Biochemist: What is the target, and where is the site?

Structural biologist: It is a spore coat protein from a Bacillota bacterium, possibly just one domain of it. The site is a helical surface mixing charged, polar and hydrophobic side chains. The structures and every shift in binding we discuss are computed predictions, with no measurement to confirm them.

Biochemist: The target sequence is: MVQTQGLTPTESWFAHEQLSKEQLCLKKCGIYSNQIQDPQLKGSVQRLIDSCQRHVNALQGIVGQTNM

The starting antibody Fv is: VH: QVQLVQSGAEVKKPGSSVKVSCKASGGLPKFYRISWVRQAPGQGLEWMGWIFIGVDYINYAQKFQGRVIITADESSNTAYMELNSLKSEDTAVYYCAKELFDYDEDDEDSDTYIMDIWGQGTMVTVSS VL: DIVLTQTPLSLPVSLGDQASISCRSSQSLVDSSGNNYLHWYLQKPGQSPKLLIYKASNRASGVPDRFSGSGSGTDFTLKISRVEAEDLGVYFCSQNLDKTTFTFGAGTKLELK

Structure prediction before any mutation:
């Protein structure tokens, strides 16, 4: 059964928890990237940043918040 | 509707420094990039670097490495660009630009950043 | 460094003309999935640049459909089907193939004859 109006309590908790984890991923990757000089590793961390940004955008759409 | 408002025009002497501010407002994401781009009178556009707001990750164009310092105050959504050891050829309009993160759910390779919102520009004049 | 060469540098037109602006890249801007990291901007006199086209052919929000972008790899074209007064200004192409650094073409000035 597909709900068109909102999330169940469990789904809401998962989405918010996962959003928090992806936001932390972005912050950690930023700290690491500033300290990395190896071009291949820096490129790999940049791909991680982009992946985390993509996940944050998707999860924010699900939870209906754009600023938090 | 995101807006970028920059600090006012500056007149500087050679050898000094300038710090331009760029305040973002409106419906901002938690994590976004601000680029700095300059344009000398009658010339084209030249990318200087960006800062990833919320992540505090910075990249500089090779030409400006060692002379430019880009910072931000995340709590006020304000980015700063400081250019040191000014010369007459640094006379230009300095723009900040917010980058849109453009992505396709089905193509992770397509992710990129595109400058879509620009500040009004800050004229910096370097003269003896 | 990736160099973008725009032609022509100046394009005189009459209102209602079709206009075509070229951007050539020193390196291919297409990835293995077919995405082209070439973008177009318009800077009207006394104004900041504004995004017109991203990823070679996608119109930015609010851009009229008389603007179209095409091309792939090293050769890109911006077309304006019927030039209006508000279209006058300088057009820049830009690339960010590595998703981190940007370069710009020198610009094409669209001006009245």
């Amino acid at each position: 059964m597909v709900q068109t109006q909102g999330l169940t309590p469990t789904e809401s908790w998962f989405a918010h928890e996962q959003l928090s984890k992806e936001q932390l991923c972005l912050k950690k990757c930023g700290i690491y990237s500033n300290q990395i000089q190896d071009p291949q590793l820096k490129g790999s961390v940049q791909r991680l940043i982009d992946s985390c940004q993509r996940h944050v955008n998707a999860l924010q759409g699900i939870v209906g918040q754009t600023n938090m | 509707q995101v807006q970028l408002v920059q600090s006012g025009a500056e007149v500087k002497k050679p050898g000094s420094s300038v710090k331009v501010s760029c305040k973002a407002s409106g419906g901002l994401p938690k994590f976004y990039r601000i680029s700095w781009v300059r344009q000398a009178p009658g010339q084209g556009l030249e990318w200087m670097g960006w800062i990833f707001i919320g992540v505090d990750y910075i990249n500089y164009a090779q030409k400006f490495q060692g002379r430019v310092i880009i910072t931000a105050d995340e709590s006020s959504n304000t980015a700063y660009m400081e250019l040191n050891s000014l010369k007459s050829e640094d006379t230009a309009v300095y723009y900040c630009a917010k980058e849109l993160f453009d992505y396709d759910e089905d193509d992770e390779d397509s992710d990129t950043y595109i400058m879509d919102i620009w500040g009004q520009g800050t004229m910096v004049t370097v003269s003896s | 460094d990736i160099v973008l060469t725009q032609t022509p540098l100046s394009l005189p037109v009459s209102l209602g003309d079709q206009a075509s602006i070229s951007c050539r890249s020193s390196q291919s801007l297409v990835d293995s999935s077919g995405n082209n990291y070439l973008h177009w901007y318009l800077q009207k006199p006394g104004q900041s640049p504004k995004l017109l086209i991203y990823k070679a052919s996608n119109r930015a929000s609010g851009v009229p459909d008389r603007f179209s972008g095409s091309g792939s790899g090293t050769d890109f074209t911006l077309k304006i089907s019927r030039v209006e007064a508000e279209d006058l200004g300088v057009y820049f192409c830009s690339q960010n193939l590595d998703k981190t650094t940007f370069t710009f073409g020198a610009g094409t000035k669209l001006e009245l004859k």

How do we name residues?

Structural biologist: H: marks the antibody's heavy chain and L: its light chain, each numbered sequentially. Residues without a prefix belong to the target. At the start, CDR-H1 lies against Gln23 and Leu26, CDR-H2 reaches from Gly30 and Asn34 across to Ile49, and CDR-H3 covers Asp50, Gln53, Arg54 and Asn57. Each variant is built on the current lead and compared with it.

Biochemist: What happens with H:Asp56Gly + H:Tyr57Trp, in CDR-H2?

Structural biologist: It scores about level with the start, which remains the lead. H:Gly56 keeps the hydrogen bond to Asn34, since that uses the backbone. H:Trp57 still meets Ser33 and Ile49 but trades Gly30 and Lys42 for Gln46. Nearby, L:Thr100 gains a hydrogen bond to Gln46 and H:Val55 leaves Gly30, so gains and losses may cancel.

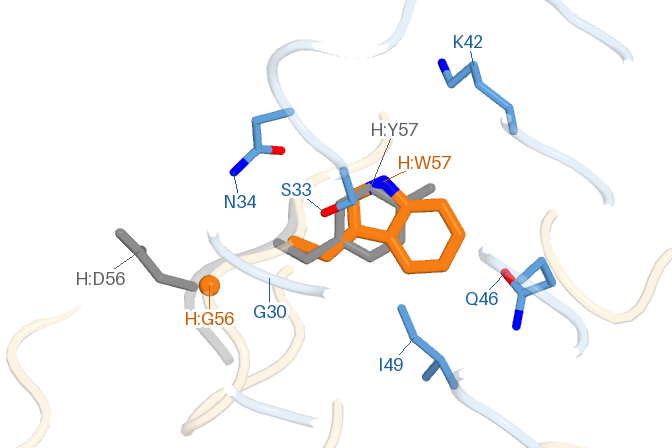
H:Asp56Gly + H:Tyr57Trp near Ser33, Asn34, Gln46 and Ile49, with old side chains gray, new ones orange and target residues blue. Throughout, dashed lines are the polar contacts of just the one model drawn; a bond that most other predictions lack is treated as absent in the text.

Biochemist: And H:Phe52Leu + H:Asp111Tyr, in CDR-H2 and CDR-H3?

Structural biologist: This scores above the start and becomes the current lead. H:Phe52 rested on Ile49, whereas the leucine only grazes Ile49 and Gln53. H:111 gives up a salt bridge with Arg54, but its tyrosine lies against Asp50 and hydrogen-bonds to it. H:Lys30 also reaches Gln23, and H:Tyr57 shifts from Lys42 to Gln46. Replacing an acid near Asp50 with a hydrogen-bond donor plausibly helps, though the two substitutions are not separated.

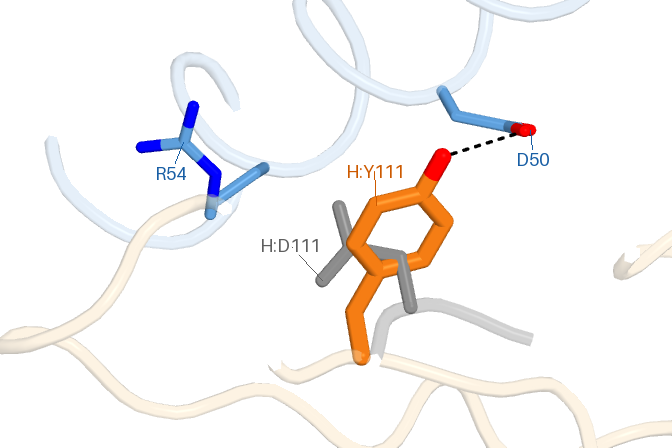
H:Asp111Tyr with the target's Asp50 and Arg54.

Biochemist: What about H:Tyr113Asp, also in CDR-H3?

Structural biologist: It scores far below the lead. The tyrosine sat against Asp50 and hydrogen-bonded to both Asp50 and Gln53. With aspartate, the complex has no reliable predicted arrangement. This lone substitution shows that the position matters, probably because it removes a ring and a donor while bringing negative charge toward Asp50.

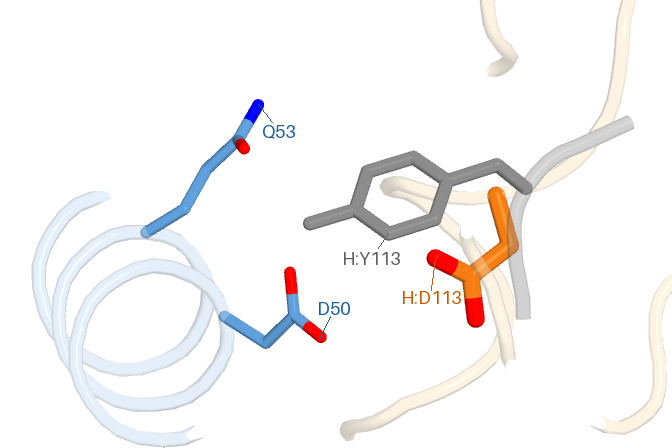
H:Tyr113Asp with the target's Asp50 and Gln53.

Biochemist: How does H:Gly27Met + H:Asp56Ser + H:Tyr113Gly fare?

Structural biologist: Far below the lead as well, and the antibody cannot be placed with confidence. H:Gly27, in CDR-H1, had no stable target contact, and H:Asp56 bonded to Asn34 through its backbone. Losing H:Tyr113 is the likeliest cause, given the previous variant, but the other substitutions may contribute.

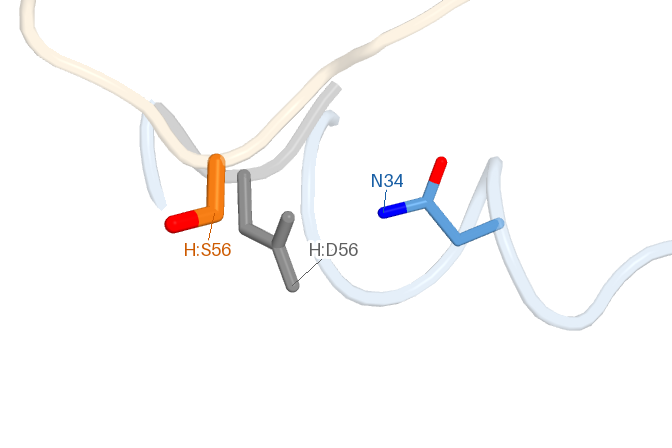
H:Asp56Ser with the target's Asn34.

Biochemist: What comes of H:Pro29Gly + H:Lys30Phe + H:Phe31Ala, all in CDR-H1?

Structural biologist: The variant scores above the lead and replaces it. In effect, the aromatic ring moves one position along. H:Lys30 met only Gln23, while H:Phe30 covers Gln23, Leu26 and Lys27. H:31 loses its contacts with Gln23, Leu26 and Val56 but gains a backbone hydrogen bond to Gln53. H:29 makes no lasting contact either way. A ring plausibly suits Leu26 and the hydrocarbon stem of Lys27 better than another positive charge does, though credit belongs to the trio.

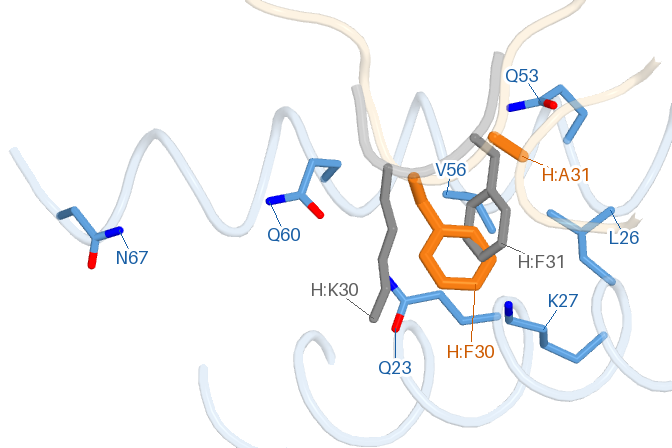
H:Lys30Phe + H:Phe31Ala near Gln23, Leu26, Lys27, Gln53 and Val56.

Biochemist: Now H:Tyr57Val on its own?

Structural biologist: That scores above the lead and is carried forward. The tyrosine touched Ser33, Gln46 and Ile49 and hydrogen-bonded to Gln46. Valine keeps only Ile49, so the contacts do not explain the gain. A compact hydrophobic group may let the loop settle more easily against the helices.

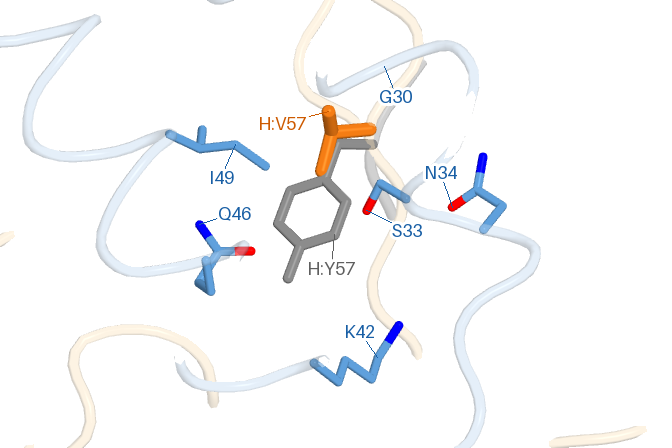
H:Tyr57Val near Gly30, Ser33, Gln46 and Ile49.

Biochemist: What about H:Ile53Met + L:Thr100Asp, in CDR-H2 and CDR-L3?

Structural biologist: The pair scores above the lead, and both substitutions stay. L:Thr100 only brushed Gln46, while the aspartate forms a salt bridge with Arg47. H:53 has no persistent target contact before or after. Elsewhere, H:Tyr111 gains a hydrogen bond to Arg47, H:Val57 meets Gly30, H:Glu108 meets Arg54, and H:Val55 leaves Lys27. Charge pairing is the natural explanation, but the methionine could act indirectly.

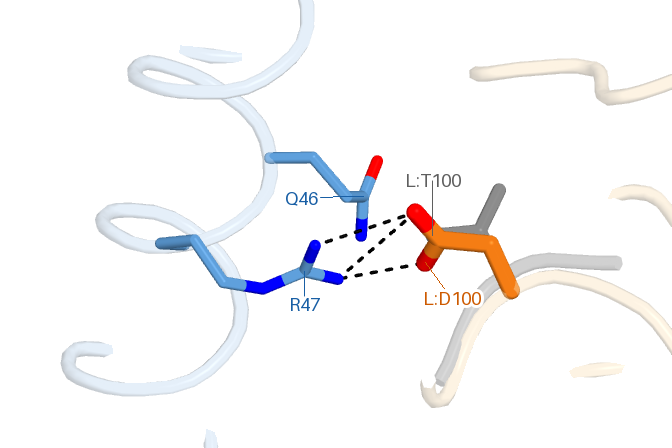
L:Thr100Asp with the target's Gln46 and Arg47.

Biochemist: And H:Gly54Trp + H:Val57Thr, in CDR-H2?

Structural biologist: It scores below the lead, so neither is kept. H:Gly54 made a backbone hydrogen bond to Lys27, which the tryptophan merely skims. H:Thr57 lies against Gly30 just as valine did. The bulky ring may disturb a close backbone approach, although the threonine's polarity could also cost something.

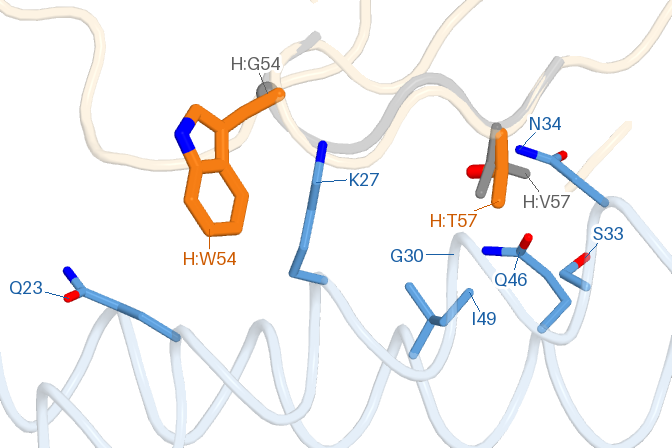
H:Gly54Trp + H:Val57Thr near Lys27, Gly30 and Ile49.

Biochemist: How about H:Tyr103His + H:Tyr111Ser, in CDR-H3?

Structural biologist: This one also scores below the lead. H:Tyr103 lay against Arg54 and Asn57, and histidine keeps Arg54 while hydrogen-bonding to Asn57. H:Ser111 bonds to Arg54 but abandons Arg47 and Asp50. H:Val55 and H:Phe101 pick up Lys27 and Asp50, respectively, yet H:Asp104 and H:Glu105 lose their backbone bonds to Arg54. The new contacts apparently cannot make up for the lost ones.

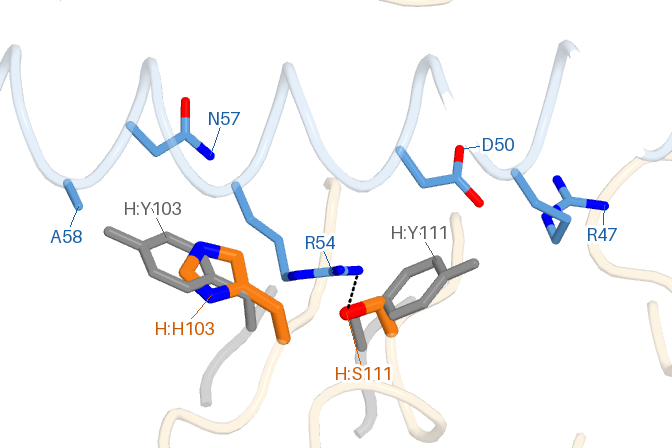
H:Tyr103His + H:Tyr111Ser near Arg47, Asp50, Arg54 and Asn57.

Biochemist: What does H:Gly27Ser + H:Ala31Asp + H:Val57Phe do?

Structural biologist: It scores far below the lead, with no dependable model of the complex. In the lead, H:Gly27 just grazes Met68, the H:Ala31 backbone bonds to Gln53, and H:Val57 sits against Gly30. Charge at H:31 or altered loop geometry at H:27 might be responsible. So might bulk at H:57, though earlier designs accommodated rings there.

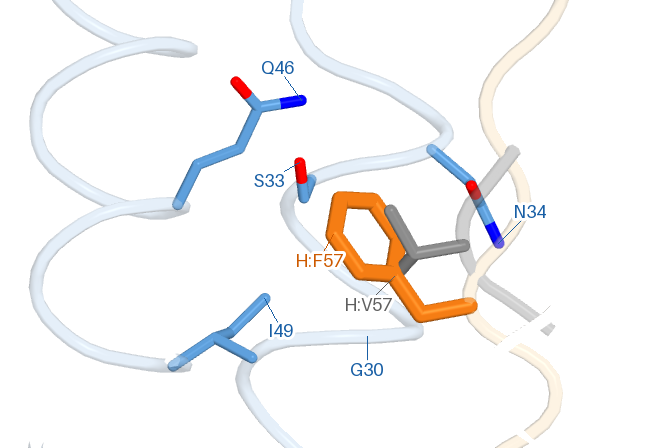
H:Val57Phe near Gly30, Ser33, Gln46 and Ile49.

Biochemist: And H:Phe30Met + H:Tyr103Asp + L:Asp100Ser?

Structural biologist: The combination scores far below the lead. H:Met30 keeps Gln23 but swaps Leu26 and Lys27 for Leu19 and Gln60. H:Asp103 gains a salt bridge with Arg54 and loses Asn57, which H:Phe101 picks up. L:Ser100 gives up the Arg47 salt bridge and only brushes Gln46. Although H:Val55 regains Lys27, CDR-H2 loses its backbone bonds to Lys27 and Asn34 and its contact with Gly30. One new salt bridge seems poor compensation for such widespread loosening.

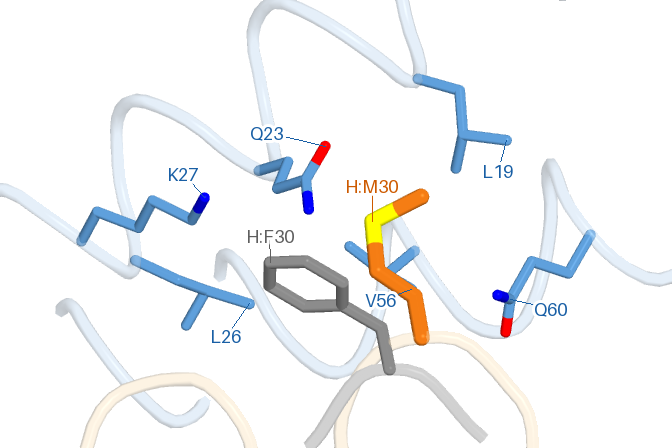
H:Phe30Met near Leu19, Gln23, Leu26, Lys27 and Gln60.

Biochemist: What about H:Glu105Leu, in CDR-H3?

Structural biologist: It scores about the same as the lead, which stands. Both residues bond to Arg54 through the backbone, which probably explains why the side chain matters little. Around Gln53, H:Leu52 and H:Tyr113 gain contact while H:Ala31 loses its bond.

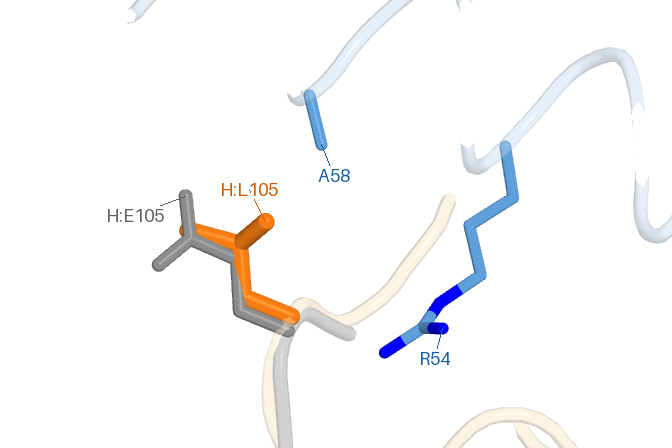
H:Glu105Leu with the target's Arg54 and Ala58.

Biochemist: And H:Leu52His, in CDR-H2?

Structural biologist: It scores above the lead and takes its place. Leucine made only glancing contact with Ile49 and Gln53, whereas histidine hydrogen-bonds to Gln53. H:Val55 gains Ile49, and L:Lys99 leaves Arg47. The gain belongs to this substitution, likely because a polar ring gives the glutamine's amide a partner that leucine cannot.

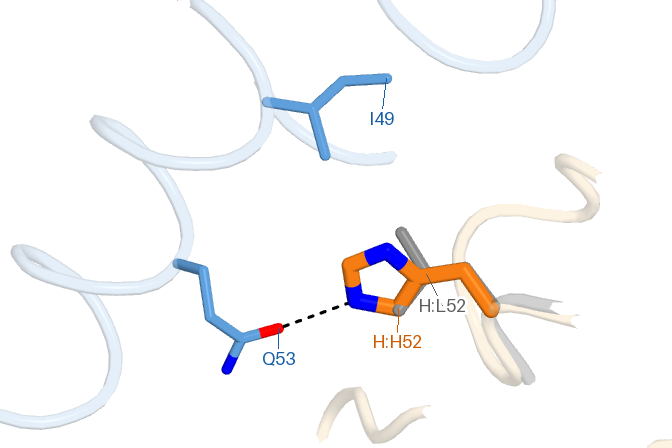
H:Leu52His with the target's Ile49 and Gln53.

Biochemist: How does H:Phe101His + H:Tyr111Leu + L:Asp98Glu compare?

Structural biologist: It scores below the lead. H:Phe101 rested on Gln53 and Arg54, while histidine hydrogen-bonds to Gln53 and Asn57 but leaves Arg54, as does H:Glu108. H:Leu111 touches Asp50, Gln53 and Arg54 but has no hydroxyl to bond with Arg47 and Asp50. L:98, in CDR-L3, only grazes Arg47 either way. The CDR-H3 losses are the likelier cause.

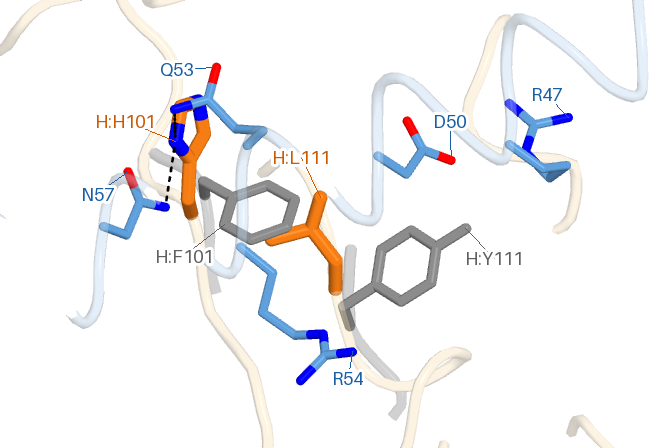
H:Phe101His + H:Tyr111Leu near Arg47, Asp50, Gln53, Arg54 and Asn57.

Biochemist: And H:Phe101Gln + H:Asp104Asn + H:Tyr111Lys?

Structural biologist: That scores far below the lead. H:Gln101 keeps Gln53 and Arg54 and adds hydrogen bonds to Asn57 and the backbone of Asp50 and Arg54. However, H:Asn104 loses the backbone bond to Arg54, H:Lys111 leaves Arg47 and Asp50 to lie against Arg54, and H:Tyr103 lets go of Arg54 and Ala58. Removing an acid and adding a base beside an arginine plausibly destabilizes the loop's fit.

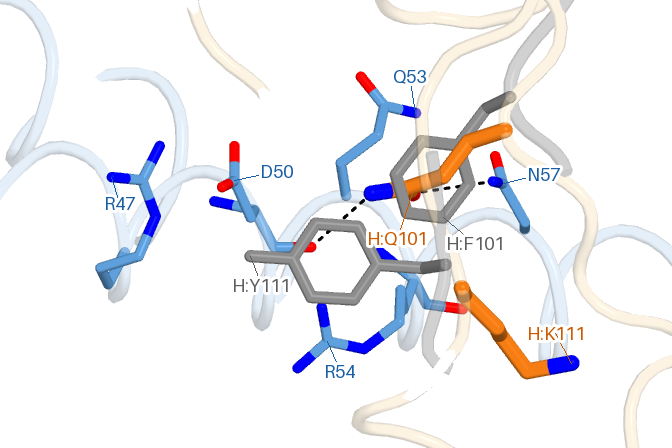
H:Phe101Gln + H:Tyr111Lys near Arg47, Asp50, Gln53, Arg54 and Asn57.

Biochemist: Which design comes out best overall?

Structural biologist: The lead that acquired H:Leu52His. It scores far above the start and has a confidently predicted interface. Relative to the start, it carries H:Pro29Gly + H:Lys30Phe + H:Phe31Ala + H:Phe52His + H:Ile53Met + H:Tyr57Val + H:Asp111Tyr + L:Thr100Asp.

Its sequence is: VH: QVQLVQSGAEVKKPGSSVKVSCKASGGLGFAYRISWVRQAPGQGLEWMGWIHMGVDVINYAQKFQGRVIITADESSNTAYMELNSLKSEDTAVYYCAKELFDYDEDDEDSYTYIMDIWGQGTMVTVSS VL: DIVLTQTPLSLPVSLGDQASISCRSSQSLVDSSGNNYLHWYLQKPGQSPKLLIYKASNRASGVPDRFSGSGSGTDFTLKISRVEAEDLGVYFCSQNLDKDTFTFGAGTKLELK

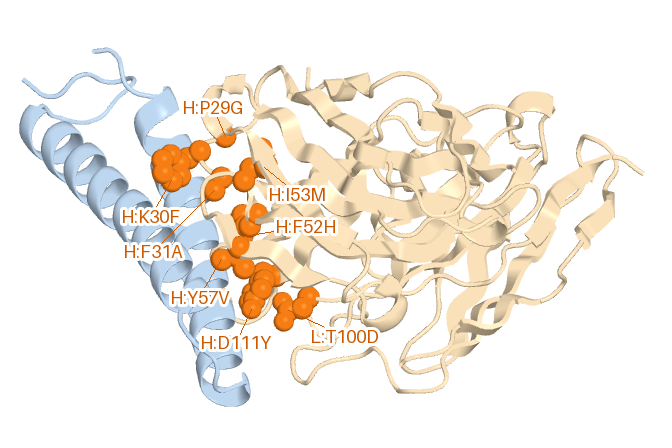
The whole final complex, with the target pale blue, the binder pale orange and side chains that differ from the start as orange spheres.

Biochemist: So what does this target want from a binder?

Structural biologist: The predictions favor aromatic cover with well-placed polar groups. Asp50 takes tyrosines at H:111 and H:113, Gln53 takes histidine at H:52, and Arg54 is covered by H:Phe101 and H:Tyr103. H:Phe30 spans Gln23, Leu26 and Lys27, while compact valines at H:55 and H:57 fit against Leu26, Ile49 and Gly30. Acids meet the basic residues: L:Asp100 with Arg47, H:Glu108 with Arg54, and framework H:Glu74 with Lys27. Backbone bonds from H:31, H:54, H:56, H:104 and H:105 complete the interface, and H:56 and H:105 appear tolerant of side-chain changes.

The preferences for H:Tyr113, H:His52 and H:Val57 are the firmest, because single substitutions isolate them. Above all, the predictions argue against an acid at H:113. More tentatively, they disfavor bulk at H:54, positive charge beside Arg54, and trading the CDR-H3 aromatics for other side chains, even ones that add hydrogen bonds.